Target: UPF0235 protein EYP89_03980 from an Omnitrophica bacterium, possibly one domain of it: MLMRMPKIIRVKVITRAKQNKVVEDKDFLKVYLNAPPQKGKANRRMIEILKEFFKLKKSQIEIIQGKFSSQKLIKINEID

Starting nanobody, numbered sequentially along the chain: EVQLVESGGGLVQAGGSLRLSCVASGITISEEIMAWYRQPPGNERDWVATIYEDLPIYADSVKGRFTVSRDNAKNTLYLQMNSLEPEDTATYYCWDHYRKIWGQGTLVTVSS

Folding the sequences together gives this model.
């Protein structure tokens, strides 16, 4: 179950999508990228989309595990 | 003192299954981000699976074949490995993410 503004979330990245979007699905947040699967670029794009989706700063988003995998564990750090 | 002790490794035929255990002491694994890594002969350690609050994630190479789970009463992390391939041959390690602590490893050899 996905929680809005949770500390730690599971993200699944799907590349080569027709459009960028975020879809909540069971225990994963699915991030669709209209981009090829080049890992460094895919991760940077994912972070930008998550930043906008959650209204966060880039510094609040940390990839804990799965940097080079479609399944990722992401930590959202509080600033204030 | 925190210790992680892996067991359950051995020799298994390709296509077979094996269940690894990691018994933890000095921590409560239900409160931790716990992971399995593996080190193939002559290679660096590769991430396999991670679990937090019973929500697992997997490396693409093992998704659908391996399952990470835990038994909180026994303070034990498990890795169920099915449909094993020779490429899965490695020493498998238990890892506590925040404490940066490794177990001693358990060797898995998959023969063709």
């Amino acid at each position: 179950m996905l929680m809005r503004m949770p500390k730690i979330i599971r993200v699944k990245v799907i590349t080569r999508a027709k459009q960028n979007k975020v879809v909540e699905d069971k225990d994963f947040l699915k991030v669709y990228l209209n981009a090829p699967p080049q890992k460094g670029k895919a991760n940077r794009r994912m972070i930008e989309i998550l930043k906008e989706f959650f209204k966060l700063k880039k510094s609040q988003i940390e990839i804990i595990q799965g940097k080079f995998s479609s399944q990722k564990l992401i930590k959202i750090n509080e600033i204030d | 003192e925190v210790q992680l002790v892996e067991s359950g490794g051995g020799l298994v035929q390709a296509g077979g299954s094996l269940r690894l255990s990691c018994v933890a002491s000095g921590i409560t694994i239900s409160e931790e981000i716990m992971a399995w890594y593996r080190q193939p002969p002559g290679n660096e350690r590769d991430w396999v699976a991670t679990i937090y609050e019973d929500l697992p994630i997997y490396a693409d190479s093992v998704k659908g074949r391996f399952t990470v789970s835990r038994d909180n009463a026994k303070n034990t992390l498990y890795l169920q490995m099915n449909s094993l391939e020779p490429e899965d041959t490695a020493t498998y390690y238990c890892w506590d993410h925040y404490r940066k602590i490794w177990g001693q490893g358990t060797l898995v050899t998959v023969s063709s």

Every structure and outcome described here was computed by a structure prediction model, and none has been tested in the laboratory.

## Trial 1: arginine in place of Thr50

The starting nanobody served as the first working design. Its Thr50, in CDR2, hydrogen-bonded to the target's Gln65 and packed against the same residue. The trial put arginine in place of Thr50.

The replacement was predicted to weaken binding greatly, so threonine was kept. The model could not settle on a reliable placement for the variant, and no new contacts can be described. Arginine is much longer than threonine and carries a charge, so it probably could not fit the small space beside Gln65.

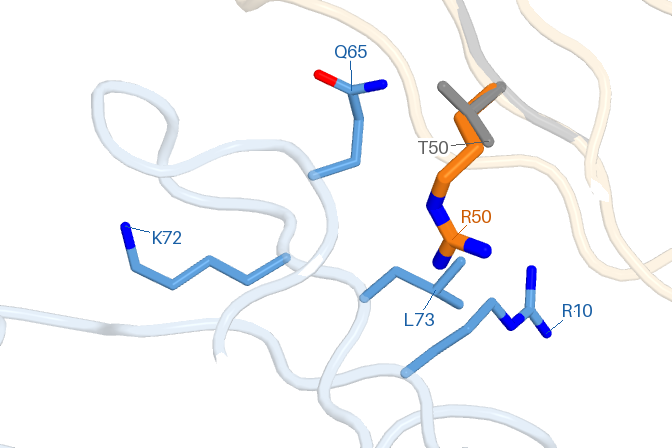
Close-up of arginine (orange) in place of Thr50 (gray), laid onto the earlier design's pose, with the target's Arg10, Gln65, Lys72 and Leu73 in blue. Only one of the repeated predictions is pictured each time, with dashes for its possible hydrogen bonds; the text goes by what most predictions agree on, which may be fewer bonds.

## Trial 2: lysine in place of Thr50

The working design was unchanged, and Thr50 still made its hydrogen bond and packing contact with the target's Gln65. This trial introduced lysine, another long, positively charged side chain, in place of Thr50.

A large predicted loss followed, and the replacement was dropped. Again the binding arrangement was too uncertain to read contacts from. The likely reason is lysine's length and charge, which suit a site filled by a small, neutral side chain poorly.

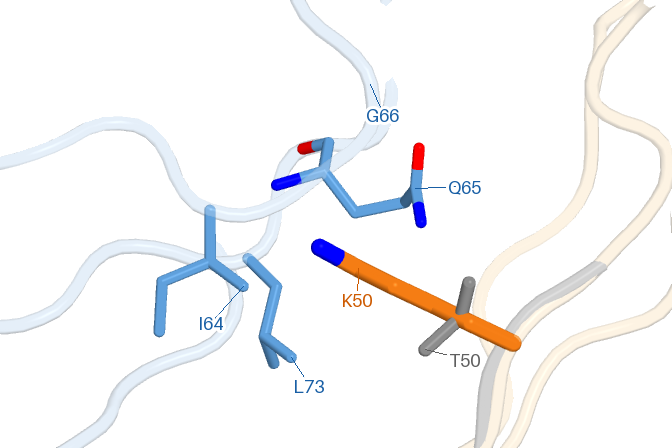
Close-up of lysine in place of Thr50, laid onto the earlier design's pose, with the target's Ile64, Gln65, Gly66 and Leu73.

## Trial 3: valine in place of Ile33

Ile33 lies in CDR1, where it packed against the target's Ile64 and Leu73, two greasy residues. The trial placed valine, also nonpolar but one carbon smaller, in place of Ile33.

Predicted binding was essentially unchanged, and the working design kept isoleucine. Val33 made only a slight contact with Leu73 and none with Ile64, while the binder's Ile57 lost its packing on the target's Phe28. Valine's similar greasy character may explain why so little was lost overall.

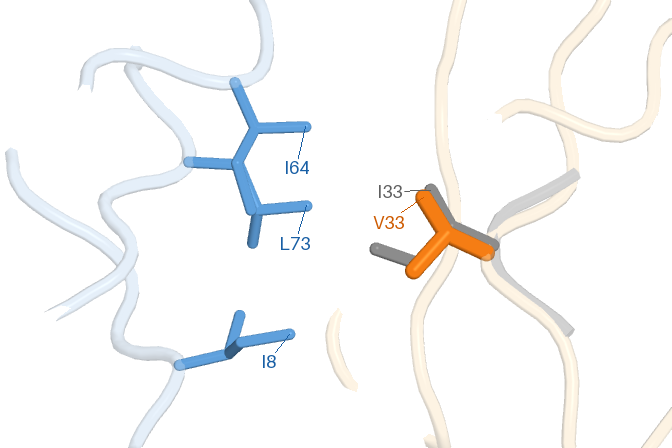
Close-up of valine in place of Ile33, with the target's Ile8, Ile64 and Leu73.

## Trial 4: tryptophan in place of Pro56 and histidine in place of Ile57

Two neighbors in CDR2 changed together. The backbone of Pro56 hydrogen-bonded to the target's Arg10. Ile57 packed across a broad patch of the target: Arg10, Phe28, Gln65, Gln71, Lys72 and Leu73. Tryptophan replaced Pro56, and histidine replaced Ile57.

The pair was computed to be strongly unfavorable and was not carried forward. No dependable pose emerged. Histidine is more polar than isoleucine and may suit the greasy part of that patch less well, but the trial cannot divide the loss between the two replacements.

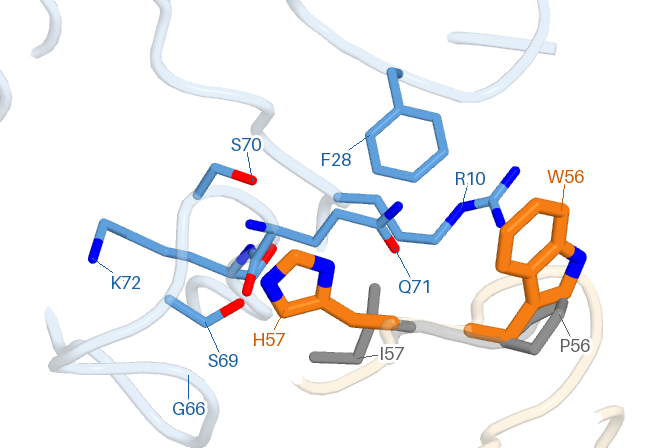
Close-up of tryptophan in place of Pro56 and histidine in place of Ile57, laid onto the earlier design's pose, with the target's Arg10, Phe28, Gly66, Ser69, Ser70, Gln71 and Lys72.

## Trial 5: serine in place of Ile57

Here Ile57 changed alone. In the working design it still packed on the target's Arg10, Phe28, Gln65, Gln71, Lys72 and Leu73. Serine, which is small and polar, took its place.

The replacement was predicted to destabilize the complex severely, and isoleucine stayed. The variant's position on the target could not be assigned with confidence. Serine offers much less nonpolar surface than isoleucine, which probably left this broad patch poorly covered.

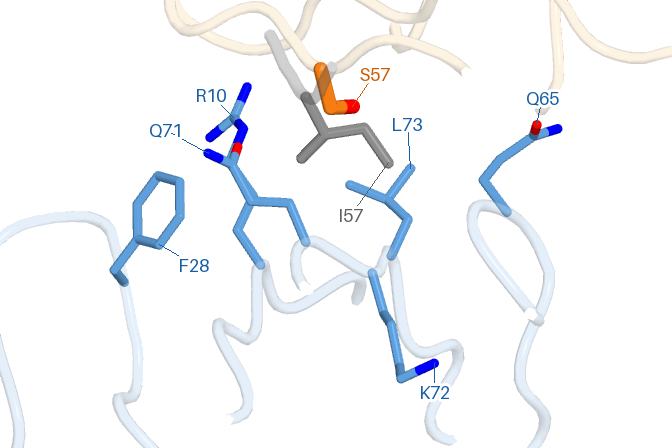
Close-up of serine in place of Ile57, with the target's Arg10, Phe28, Gln65, Gln71, Lys72 and Leu73.

## Trial 6: aspartate in place of Leu55 and valine in place of Ile57

Leu55, in CDR2, packed on the target's Arg10, while Ile57 covered its wide patch from Arg10 to Leu73. Aspartate replaced Leu55 and valine replaced Ile57 in the same variant.

Predicted binding fell sharply, and neither replacement was retained. The model gave no trustworthy arrangement. Aspartate's negative charge might have been expected to suit Arg10, so charge alone does not account for the result, and the two effects cannot be separated here.

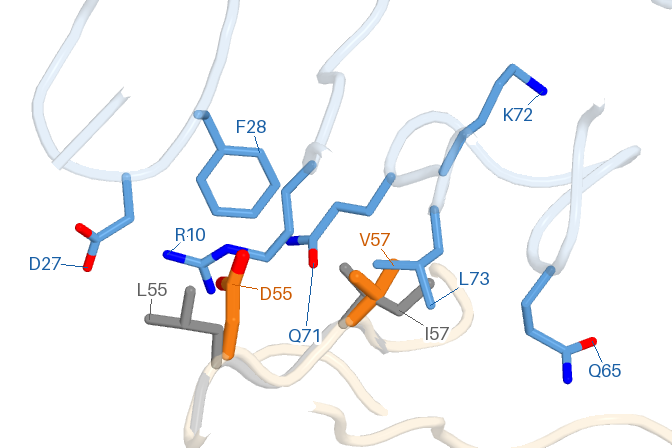
Close-up of aspartate in place of Leu55 and valine in place of Ile57, laid onto the earlier design's pose, with the target's Arg10, Asp27, Phe28, Gln65, Gln71, Lys72 and Leu73.

## Trial 7: isoleucine in place of Leu55

This trial returned to Leu55, which packed on the target's Arg10, and put isoleucine there. The two side chains are equal in size and both nonpolar, but they branch at different points.

The replacement was predicted to strengthen binding by a plain margin, and Ile55 became part of the working design. It packed on Asp27 as well as Arg10. The backbone of Tyr52 gained a hydrogen bond to Arg10 and that of Asp60 gained one to Ser69. In exchange, Ile33 lost its packing on Ile64, the backbone of Pro56 lost its bond to Arg10, and the binder's Lys63 no longer sat near the target's like-charged Lys12. The gain probably owes more to side-chain shape than to greasiness, which hardly changed.

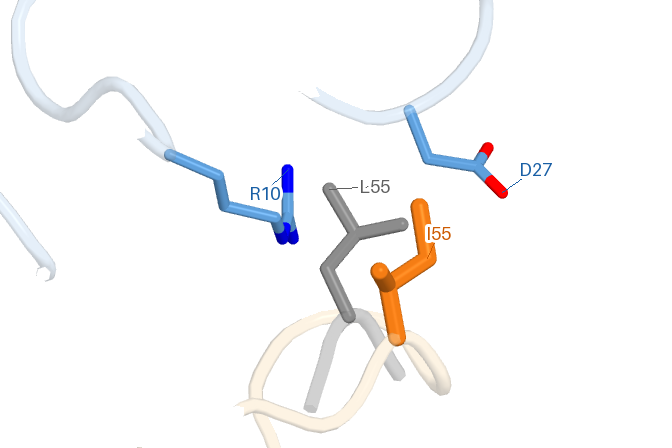
Close-up of isoleucine in place of Leu55, with the target's Arg10 and Asp27.

## Trial 8: threonine in place of Ala59

Ala59 sits at the end of CDR2, where its small side chain only grazed the target's Ser69. Threonine, bulkier and able to hydrogen-bond, was put in its place.

This was computed to be highly unfavorable, and alanine was kept. No pose was reliable enough to show what threonine touched. The slight contact made by Ala59 does not explain so large a loss; the added bulk may have been hard to accommodate.

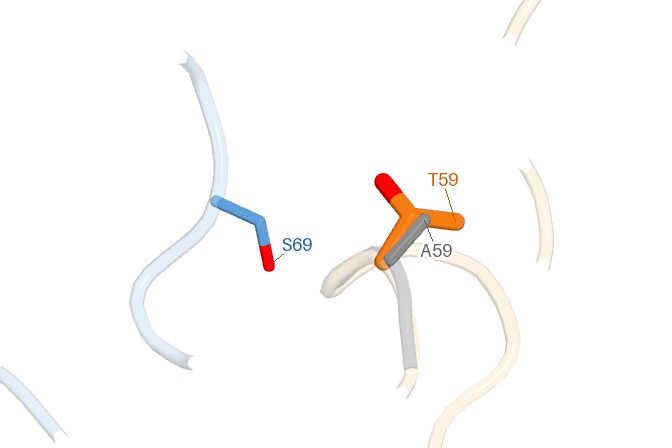
Close-up of threonine in place of Ala59, laid onto the earlier design's pose, with the target's Ser69.

## Trial 9: valine in place of Ile57

In the working design, now carrying Ile55, Ile57 packed on the target's Phe28, Gln71, Lys72 and Leu73. Valine replaced it, this time with no other change.

A large predicted loss resulted, and Ile57 remained. The placement was again unresolved. Since valine is nonpolar too, greasiness alone seems insufficient at this position; the missing carbon may leave the patch underfilled. The result also shows that valine could have contributed heavily to the loss in Trial 6, although aspartate's share there remains unknown.

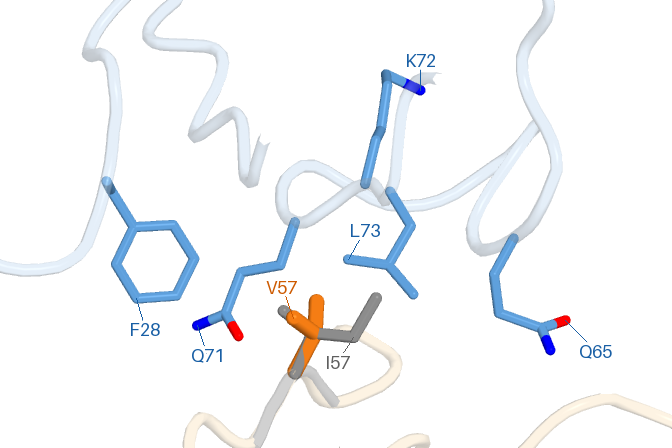
Close-up of valine in place of Ile57, laid onto the earlier design's pose, with the target's Phe28, Gln65, Gln71, Lys72 and Leu73.

## Trial 10: valine in place of Ile33 and leucine in place of Ile57

Ile33 now packed on the target's Ile8 and Leu73, and Ile57 on Phe28, Gln71, Lys72 and Leu73. Valine replaced the first and leucine the second.

Together they were predicted to impair binding severely, and both isoleucines stayed. No contacts could be read with confidence. Valine at position 33 had made little difference alone in the starting design, which casts more suspicion on Leu57, whose branching differs from that of isoleucine. The background had since changed, however, and Leu57 was not tested alone.

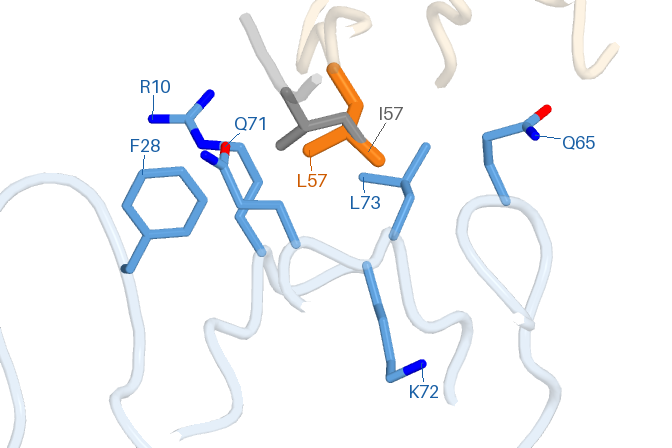
Close-up of leucine in place of Ile57, with the target's Arg10, Phe28, Gln65, Gln71, Lys72 and Leu73.

## Trial 11: arginine in place of Glu53

Glu53, in CDR2, formed a salt bridge with the target's Arg10 in the working design. Arginine took its place, reversing the charge.

Binding was predicted to weaken, plainly though not drastically, and Glu53 was retained. Arg53 held no lasting contact with the target. Ile33 regained its packing on Ile64, and the backbone of Pro56 its bond to Arg10, but the backbone of Tyr52 lost its own bond to Arg10, Ile55 left Asp27 and Ile57 left Phe28. The likely cause is charge: an attraction to Arg10 was exchanged for a repulsion.

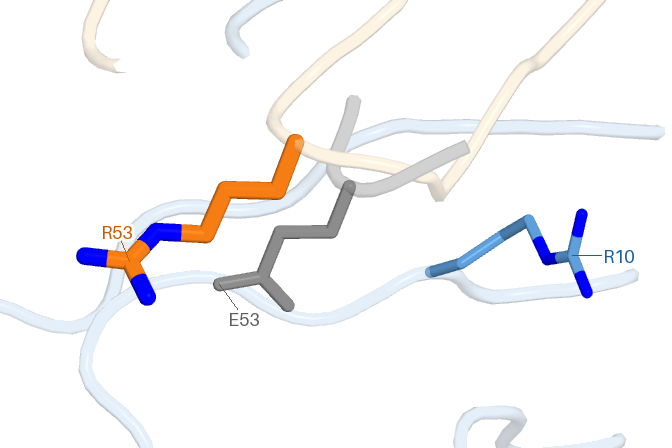
Close-up of arginine in place of Glu53, with the target's Arg10.

## Trial 12: leucine in place of Tyr58 and serine in place of Tyr98

The backbone of Tyr58, in CDR2, hydrogen-bonded to the target's Ser69 and Gln71. Tyr98, in CDR3, made only a glancing contact with Ile8. Leucine replaced Tyr58 and serine replaced Tyr98.

The double replacement was computed to be very unfavorable, and both tyrosines were kept. The variant had no well-defined pose. Because the recorded bonds of Tyr58 came from its backbone, which leucine also has, the contacts do not explain the loss, nor can it be assigned to either position.

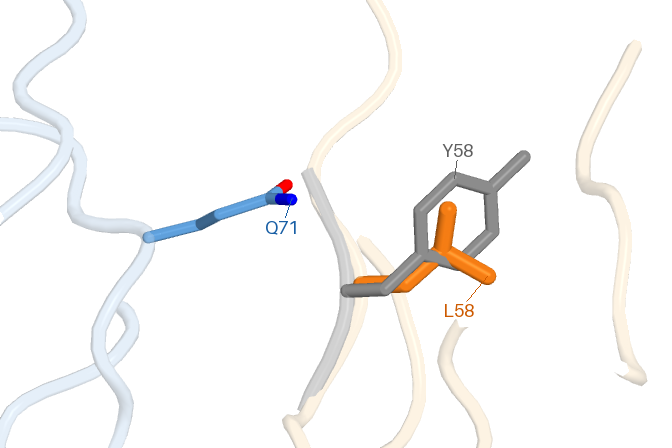
Close-up of leucine in place of Tyr58, laid onto the earlier design's pose, with the target's Gln71.

## Trial 13: valine in place of Ala59

Ala59 still brushed lightly against the target's Ser69. Valine, close to threonine in size but without its hydroxyl group, was placed there.

The outcome was a plain predicted loss, and alanine remained in the working design. Val59 made no consistent contact with the target, and the backbone of the neighboring Asp60 lost its hydrogen bond to Ser69. Extra bulk is a plausible cause, since valine and threonine both enlarge this position. Size does not explain why threonine fared worse.

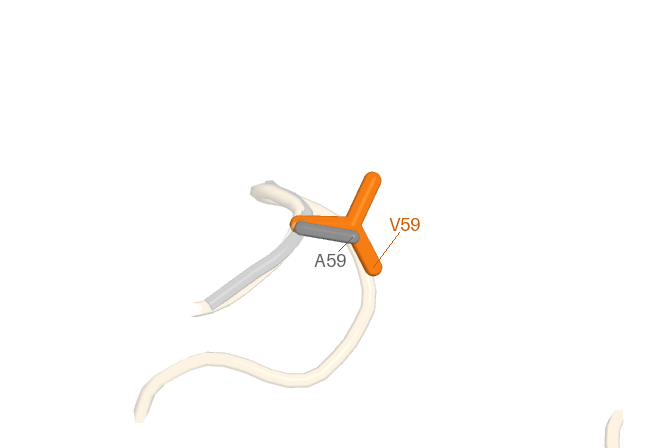
Close-up of valine in place of Ala59, with the old binder laid onto the new pose and no target residue close enough to be drawn.

## Trial 14: histidine in place of Thr50

Thr50 continued to hydrogen-bond to, and pack on, the target's Gln65. Histidine, a larger side chain with a polar ring, was substituted for it.

Predicted binding dropped by a large margin, and threonine was retained. The model reached no firm view of how the variant would sit. Histidine can form hydrogen bonds, so polarity by itself does not appear to be enough; its greater size is a likely obstacle.

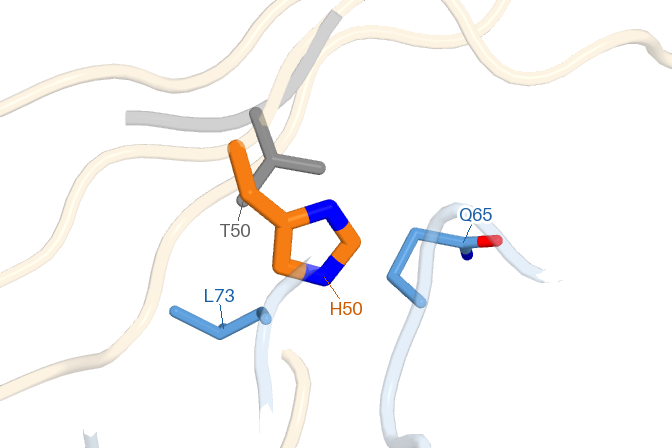
Close-up of histidine in place of Thr50, with the target's Gln65 and Leu73.

## Trial 15: glutamate in place of His97

His97, in CDR3, packed on the target's Ile64. Glutamate, a flexible and negatively charged side chain, was put in place of His97.

The change was predicted to improve binding plainly, and Glu97 joined Ile55 in the working design. Glu97 kept the packing on Ile64 and added a hydrogen bond to Gln65. Elsewhere, the backbone of Tyr58 lost its bond to Ser69, as did the side chain of Asp60. The new polar contact with Gln65 probably outweighed these losses.

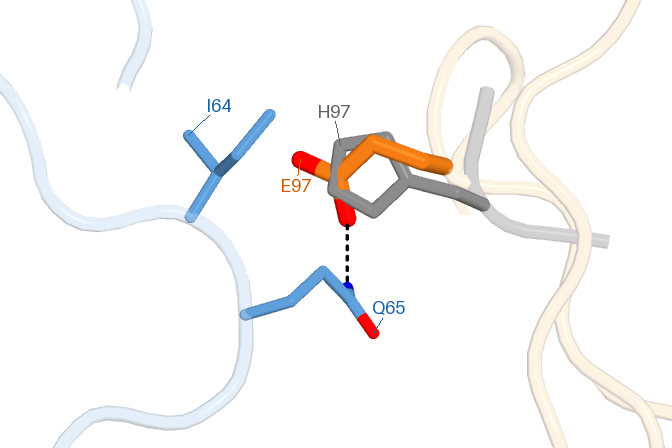
Close-up of glutamate in place of His97, with the target's Ile64 and Gln65.

## Trial 16: glycine in place of Thr50

Thr50 again supplied a hydrogen bond and packing to the target's Gln65. Glycine, which has no side chain beyond a hydrogen, replaced it.

The complex was predicted to be strongly destabilized, and Thr50 stayed. The binder settled in a different pose, with Gly50 just grazing the target's Met5. Glycine cannot supply the side-chain contacts that threonine made with Gln65, which may be why the original arrangement was lost.

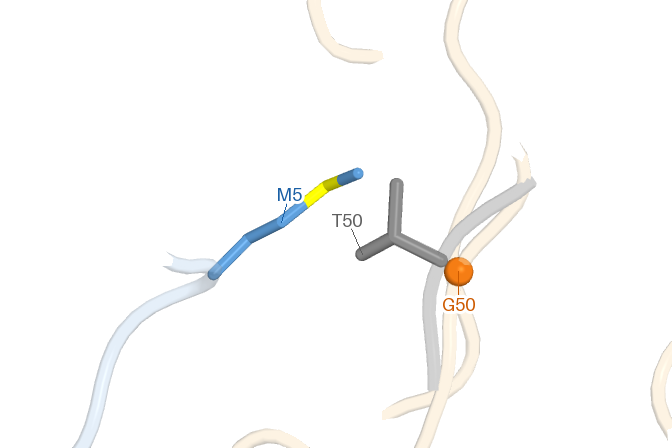
Close-up of glycine in place of Thr50, with the old binder laid onto the new pose and the target's Met5.

## Trial 17: phenylalanine in place of Tyr52 and asparagine in place of Tyr98

Tyr52, in CDR2, packed on the target's Ile8, and its backbone hydrogen-bonded to Arg10. Tyr98, in CDR3, had no stable contact with the target. Phenylalanine replaced Tyr52 and asparagine replaced Tyr98.

The pair brought a plain predicted gain, and both were carried forward. Phe52 preserved the packing and the backbone bond, while Asn98, like the tyrosine before it, made no stable contact. Phenylalanine lacks tyrosine's hydroxyl group and may suit greasy Ile8 slightly better, but the contacts reveal no clear cause, and the gain cannot be credited to either replacement.

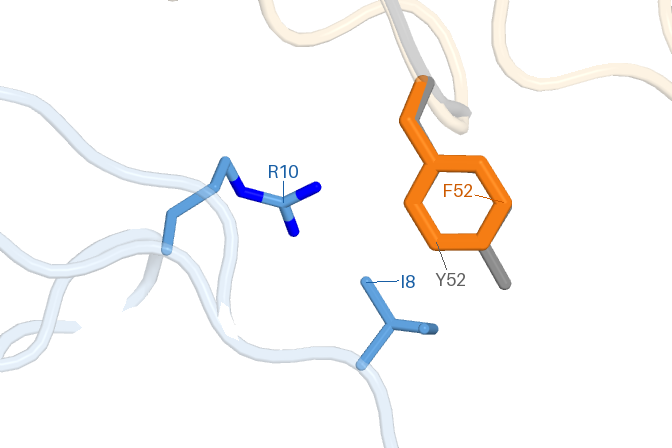
Close-up of phenylalanine in place of Tyr52, with the target's Ile8 and Arg10.

## Trial 18: phenylalanine in place of Thr50 and threonine in place of Glu97

Thr50 and Glu97 both hydrogen-bonded to the target's Gln65, and Thr50 also packed on it. Phenylalanine replaced Thr50, and threonine replaced Glu97.

A large predicted loss followed, and neither replacement was kept. The variant's pose was too uncertain to interpret. Phenylalanine is bulky and cannot hydrogen-bond through its side chain, and threonine is shorter than glutamate, so contact with Gln65 probably suffered. The share of each is unresolved.

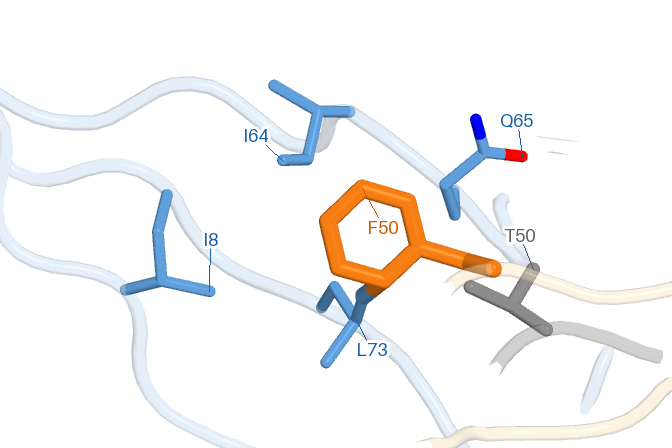
Close-up of phenylalanine in place of Thr50, with the target's Ile8, Ile64, Gln65 and Leu73.

## The final design and what this target wants

The working design left by Trial 17 was the best overall. It carries Phe52, Ile55, Glu97 and Asn98, and is predicted to bind far better than the starting nanobody, with a confidently modelled interface.

Final nanobody: EVQLVESGGGLVQAGGSLRLSCVASGITISEEIMAWYRQPPGNERDWVATIFEDIPIYADSVKGRFTVSRDNAKNTLYLQMNSLEPEDTATYYCWDENRKIWGQGTLVTVSS

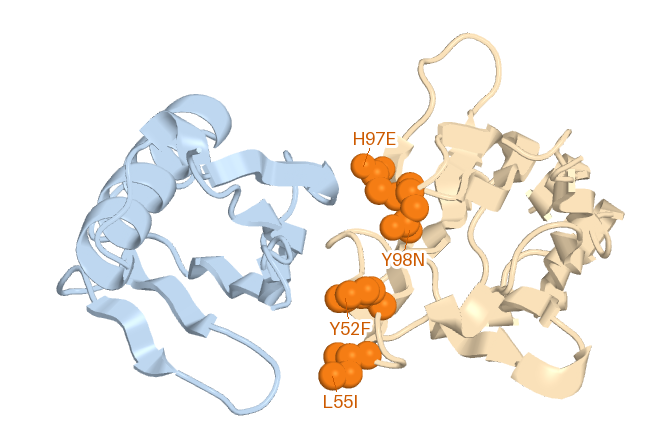
The whole final complex, with the target in pale blue, the binder in pale orange and the side chains that differ from the start as orange spheres.

The predictions favor a greasy CDR2 edged with well-placed polar groups. Position 57 carries much of the interface and favors isoleucine, which spans Arg10, Phe28, Gln71, Lys72 and Leu73; serine and even valine were predicted to be costly there, while histidine and leucine failed only in company. Position 55 favors isoleucine against Arg10 and Asp27. Position 33 needs a nonpolar side chain, and valine seemed tolerable in the starting design.

Around Gln65, the predictions favor threonine at position 50 and glutamate at position 97. Long, charged, ring-bearing or absent side chains at position 50 all accompanied large losses, although phenylalanine was never tested alone. Near Arg10, a negative charge at position 53 is favored and a positive one is best avoided. Position 59 should stay small.

An aromatic residue at position 52 suits Ile8, but the advantage of phenylalanine over tyrosine is unproven, as is any benefit from Asn98. Tyr58 is best left alone until it is tested singly. Tyr37, Trp47 and Asp60 also touch the target in the final model, at Gln65, Gly66, Ser69 and Ser70, but were never varied, so their importance is inferred from contacts alone.